User: A lone tyrosine stands among the aliphatic and polar side chains of a helical site on SlyX, a protein from Alphaproteobacteria. That is my target, and I have a 78-residue minibinder that meets it with two helices.

Target sequence: MSKKVENVDNSMSPRLAETETKISYLMKDIDDLSEIVTKQGRELEKLTKQVSFLMQKENERDDLSGIVLGDKPPHW

Starting binder: MSPVERAHATRMRLIREGKETRQEIDNLFAQVAAAAGSSSRIDRRILRRLIRALMRYMRIFDLMAQQIVISIEWIKSG

Predicted structure:
């Protein structure tokens, strides 16, 4: 048995190996990014609820301290 | 710089910016907690910064998702 086959074209072998390395790197990057994005999505749901709660709490205080019909803060 | 190298650099920048923005969000929540312990009033300036930081975190999330799509399409096109 011979394992000679690998040296048929040296200029093709380095380019193929380089391409395979780049593809492997991209797939690793995709996997890593997907994990980060999934975590960020969960965090965003939680953070959005927490900020909404704080905004609602502040709006309730403004309603109590500014009980005047039609008087409303312009923006929050 | 090659397209693959540019994509990697963009990825690393987005990860770094995401960590920095999350740290800012954590710091702002800590300021809210400290204020709540000494009074019932929340500083509206802190609240506005928190909303702004949250919107920036959402944008970074979107951009990272776009980088995933770009990388997948790059692999598919060969």
């Amino acid at each position: 048995m011979s394992k000679k086959v690998e040296n048929v074209d040296n200029s093709m072998s380095p380019r193929l190996a380089e391409t395979e390395t780049k593809i492997s790197y991209l797939m690793k990057d995709i996997d890593d990014l997907s994990e980060i994005v999934t975590k960020q999505g969960r965090e965003l749901e939680k953070l959005t609820k927490q900020v909404s709660f704080l905004m609602q709490k502040e709006n309730e205080r403004d309603d109590l301290s500014g009980i005047v019909l039609g008087d409303k803060p312009p923006h929050w | 710089m090659s397209p693959v190298e540019r994509a990697h650099a963009t990825r690393m920048r987005l990860i770094r910016e995401g960590k920095e923005t999350r740290q800012e969000i954590d710091n702002l929540f800590a300021q809210v907690a400290a204020a709540a312990g000494s009074s019932s009033r929340i500083d509206r300036r802190i609240l506005r910064r928190l909303i702004r930081a949250l919107m920036r975190y959402m944008r970074i999330f979107d951009l990272m998702a776009q980088q995933i799509v770009i990388s997948i399409e790059w692999i598919k096109s060969g």

Should the binder mutant L47E be considered a gain-of-binding variant?

Advisor: All structures and outcomes here are model predictions, untested by experiment.

No, L47E is predicted to lose binding badly. In the parent, meaning the best design so far, binder L47 on helix 2 rests against target L54, M55 and E58. The mutant has no reliable pose, plausibly because glutamate puts a charge against hydrophobic side chains and beside another acid.

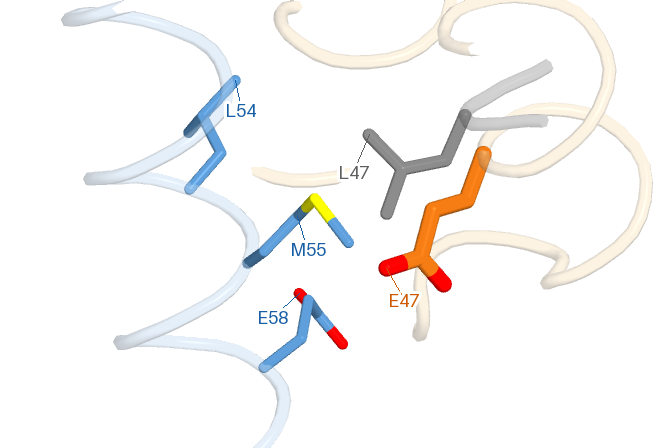
Binder L47E beside target L54, M55 and E58, with the old side chain gray, the new one orange and target residues blue. Throughout, dashed lines are the polar contacts of just the one model drawn; a bond that most other predictions lack is treated as absent in the text.

User: Thinking about M58Q for the binder. Worth it?

Advisor: Not for binding; no real change is expected, so the parent stays. Methionine on helix 2 touches target L44, and so does glutamine, whose similar length may be enough for that contact.

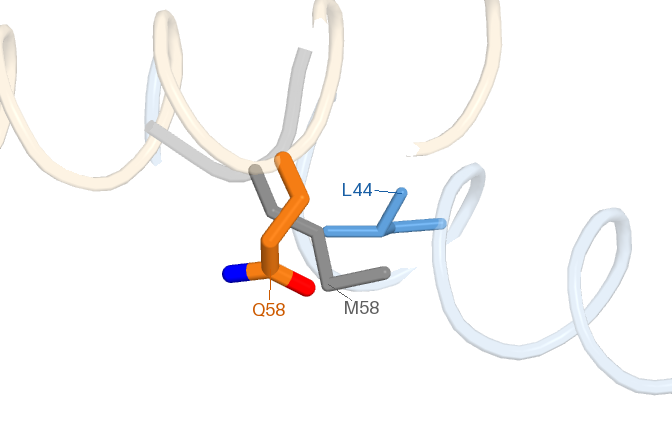
Binder M58Q beside target L44.

User: State how H8M and R22Y together alter the interaction with the target.

Advisor: The predicted interaction is diminished. On the parent's helix 1, H8 only grazes target Y25 and D29, while R22 forms a salt bridge with target E43 and leans on target L47. The mutant cannot be placed with confidence, and neither substitution can be blamed alone.

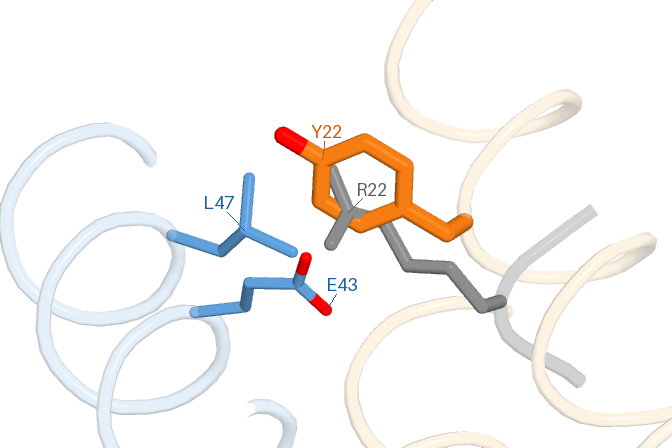
Binder R22Y beside target E43 and L47.

User: My supervisor asks whether the L50S version is a better binder than the parent.

Advisor: No, it is predicted to be a poorer one. Binder L50 on helix 2 sits against target V51, and with serine the pose becomes uncertain. A small polar side chain probably leaves that valine poorly covered.

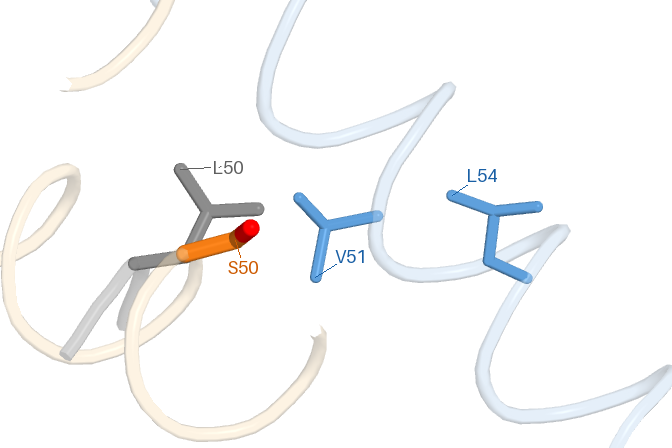
Binder L50S near target V51 and L54.

User: R44F: keep or toss, binding-wise?

Advisor: Toss; modelled binding worsens. Binder R44 on helix 2 has no consistent target partner in the parent, and the mutant yields no dependable pose, so the contacts do not explain the loss.

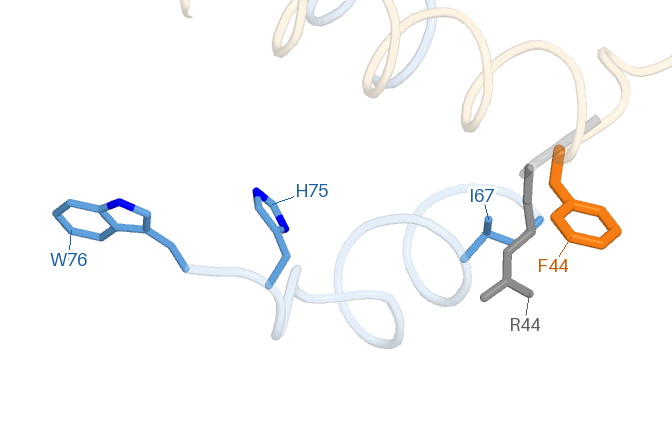
Binder R44F with target I67, H75 and W76.

User: Does G78L strengthen how the binder holds onto the target?

Advisor: Yes, predicted binding is much stronger. The glycine at the binder's C-terminus makes no lasting contact, whereas leucine reaches target T19 and I23, probably extending the hydrophobic interface along the target helix. Binder R41 stops packing against target R61, but the mutant still becomes the parent.

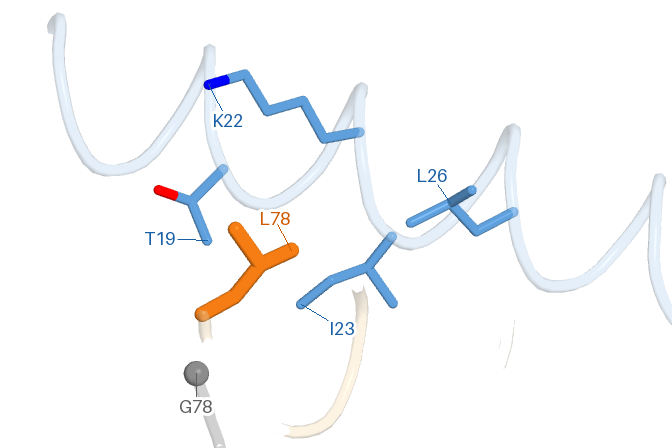
Binder G78L near target T19, K22, I23 and L26.

User: Should R41K, added to this parent, be considered a gain-of-binding variant?

Advisor: No, it is predicted to be neutral and is not carried forward. Binder R41 on helix 2 lies near the positive charge of target R61. Lysine adds some packing against that arginine but is positive too, so any repulsion presumably persists.

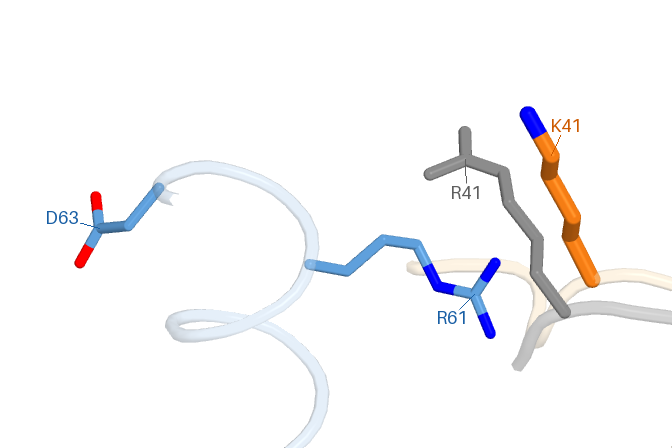
Binder R41K near target R61 and D63.

User: Thinking about Y57Q. Worth it?

Advisor: Probably not; binding is predicted to fall. Binder Y57 on helix 2 lies across target Q40, L44 and L47 and hydrogen-bonds to target E43. Glutamine retains only the L44 contact, suggesting that the ring's broad surface matters. A new hydrogen bond from binder R44 to target N59 apparently does not compensate.

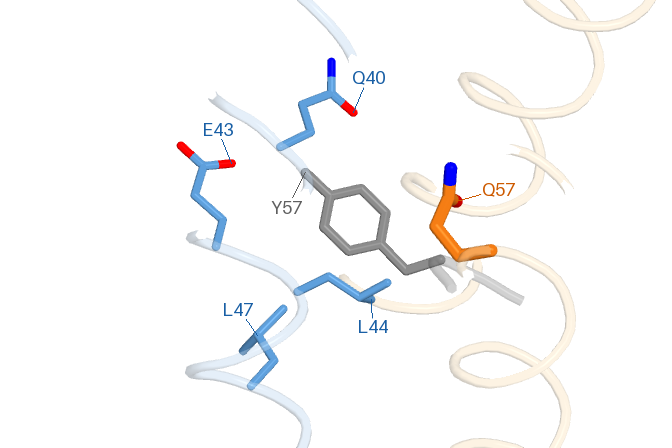
Binder Y57Q among target Q40, E43, L44 and L47.

User: State how the Y57I substitution alters the interaction.

Advisor: The computed interaction is greatly diminished. Of the tyrosine's partners, isoleucine keeps only target L44, and binder R22, I25 and L54 all lose touch with target L47. Hydrophobicity alone seems insufficient: a shorter, branched side chain may fail to support the surrounding packing.

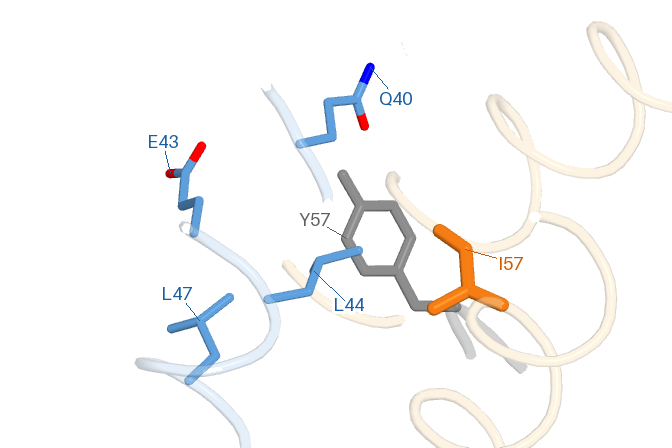
Binder Y57I among target Q40, E43, L44 and L47.

User: My supervisor also wants Y57L checked. Is it a better binder than the parent?

Advisor: No, it is predicted to be far poorer. Leucine likewise touches only target L44. Binder F29 and I51 pick up target V51, but binder R22 and I25 lose target L47, and binder F61 loses target V37. The interface appears to settle differently without the ring, though the contacts do not fully explain why both aliphatic substitutions fare worse than glutamine.

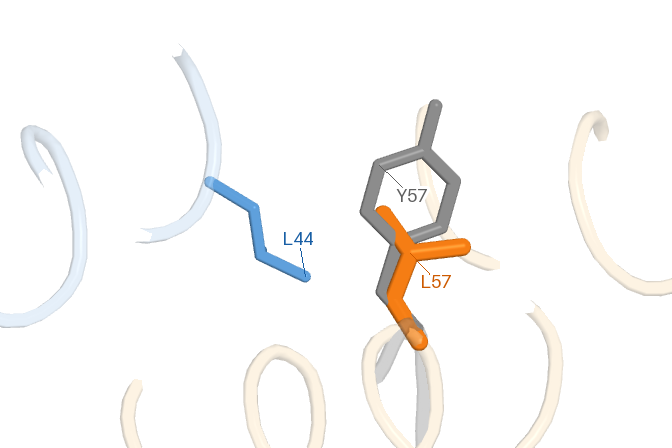
Binder Y57L beside target L44, with the old binder laid onto the new pose.

User: F29H: keep or toss, binding-wise?

Advisor: Toss; predicted binding worsens sharply. Binder F29 on helix 1 nestles among target L47, Q50 and L54, and no trustworthy pose emerges with histidine. Its smaller, more polar ring is probably a poor match for those leucines.

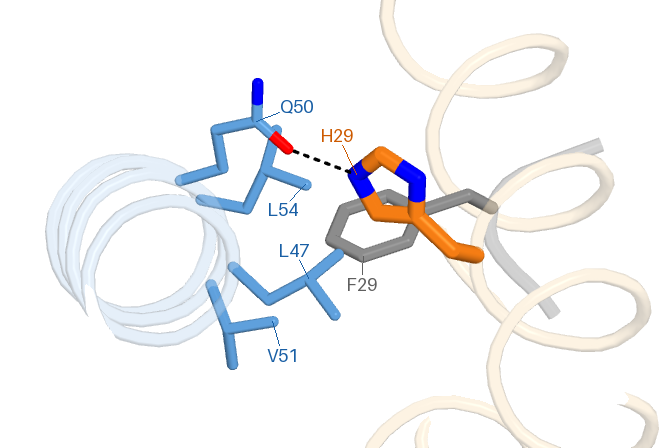
Binder F29H near target L47, Q50, V51 and L54.

User: Do D43R and F61N together strengthen the binder's hold?

Advisor: Yes, they strengthen modelled binding, and this mutant becomes the parent. Both positions are on helix 2. Binder D43 has no regular partner, whereas arginine forms a salt bridge with target E58 and rests against target R61 despite their like charges. Binder F61 covers target V37, Q40, G41 and L44; asparagine keeps the V37 and L44 contacts and hydrogen-bonds to Q40.

Elsewhere, binder A36 gains a backbone hydrogen bond with target R61, and binder R41 no longer sits close to that charge. Better polar pairing may explain the gain, but neither substitution can be credited separately.

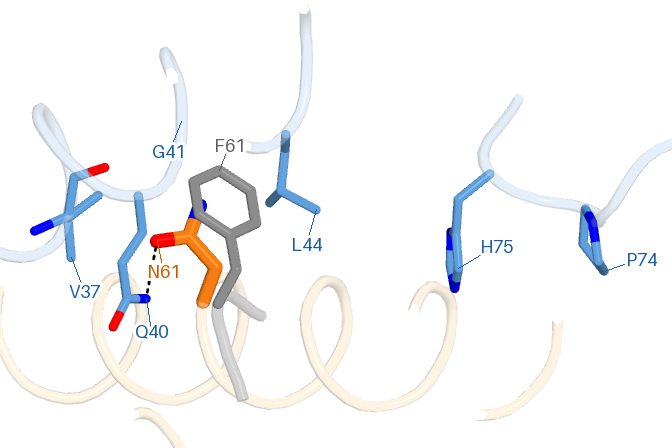
Binder F61N with target residues including V37, Q40, G41 and L44.

User: Should Y57F be considered a gain-of-binding variant?

Advisor: No, the predicted effect is neutral, and the parent keeps tyrosine. Phenylalanine gives up the hydrogen bond to target E43 but still covers target Q40, L44 and L47. Taken with the glutamine, isoleucine and leucine mutants of the previous parent, this suggests that the aromatic ring matters and its hydroxyl is dispensable.

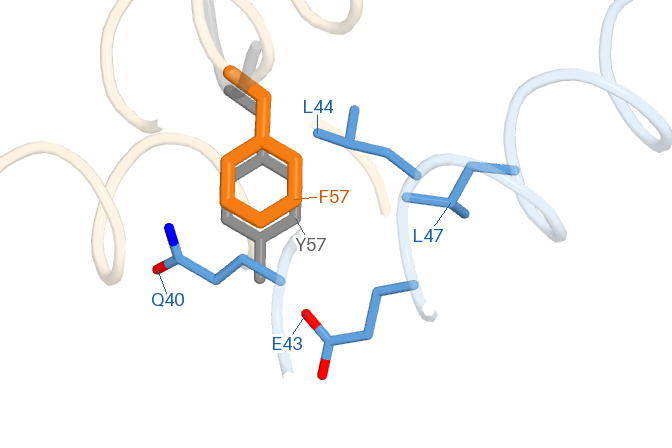
Binder Y57F among target Q40, E43, L44 and L47.

User: Thinking about R22S. Worth it?

Advisor: Not for binding; little change is expected, so arginine stays. Serine trades the salt bridge with target E43 for a hydrogen bond and no longer reaches target L47. Meanwhile, binder R44, I51 and Y57 gain packing against target I67, L69 and E43, respectively, which may offset the loss. The salt bridge therefore looks nonessential in this parent.

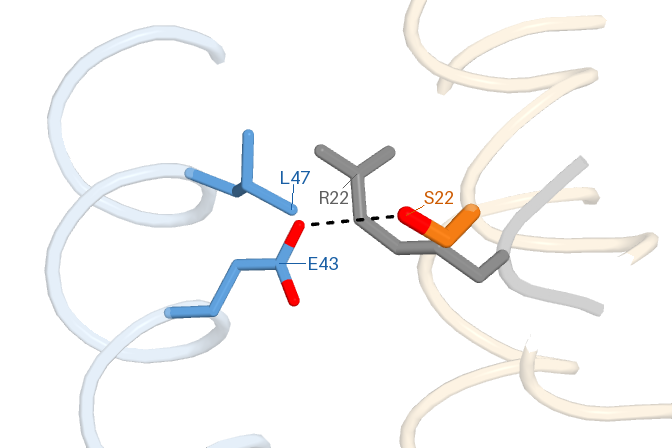
Binder R22S near target E43 and L47.

User: State how the R59K substitution alters the interaction.

Advisor: It leaves the predicted interaction essentially unaltered, and the parent stands. Neither arginine nor lysine at this helix 2 position engages the target consistently, and the charge is conserved.

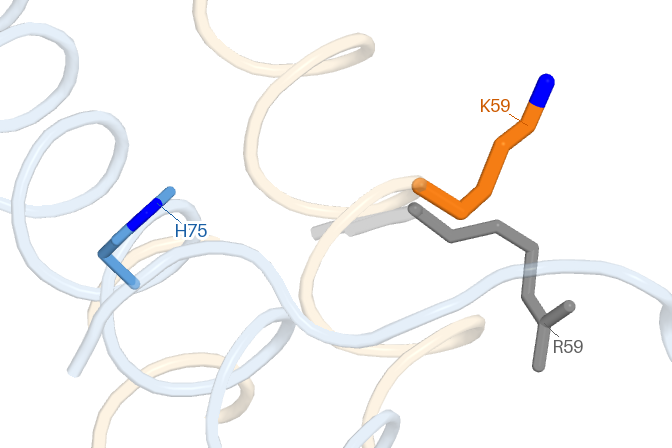
Binder R59K with target H75.

User: For my supervisor: is the R11K version a better binder than the parent?

Advisor: Yes, it is predicted to bind better, and the substitution is kept. Binder R11 on helix 1 forms salt bridges with target D29 and D32 and touches target L33. Lysine preserves all of these and also packs against D29. Binder V4 now meets target K22, and binder Q67 meets target L33, so the smaller cation may let the helices fit more snugly.

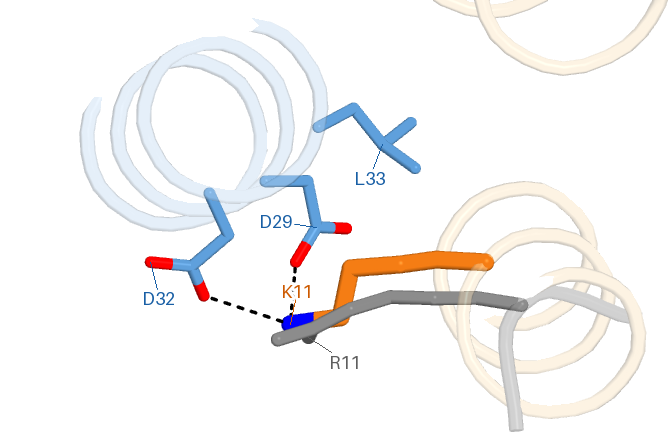
Binder R11K beside target D29, D32 and L33.

User: Which design comes out best overall?

Advisor: The one carrying R11K, D43R, F61N and G78L, which is predicted to bind far better than the starting design.

Final binder: MSPVERAHATKMRLIREGKETRQEIDNLFAQVAAAAGSSSRIRRRILRRLIRALMRYMRINDLMAQQIVISIEWIKSL

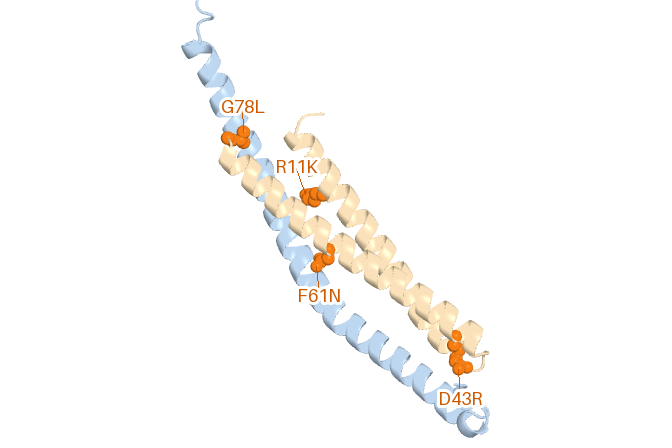
The whole final complex, with the target pale blue, the binder pale orange and side chains that differ from the start as orange spheres.

User: What does this target want from a binder?

Advisor: The predictions favor hydrophobic cover along the target helix, especially over target L44, L47, V51 and L54. On the binder, that means phenylalanine at 29, leucines at 47 and 50, and tyrosine or phenylalanine at 57. They also strongly favor leucine over glycine at binder position 78, although its contacts with target T19 and I23 are not a steady feature of the final model.

Around that core, they favor positive side chains facing the target's acids. Binder K11 pairs with target D29 and D32, and binder R43 pairs with target E58, though R43 is supported only in combination with binder N61, which hydrogen-bonds to target Q40. The binder substitutions R22S, R41K, M58Q and R59K appear tolerated without benefit.

The predictions argue against binder R44F and the H8M and R22Y pair, for reasons that remain unclear. In the binder's core, they disfavor an acid at 47, a small polar residue at 50, histidine at 29 and loss of the aromatic ring at 57.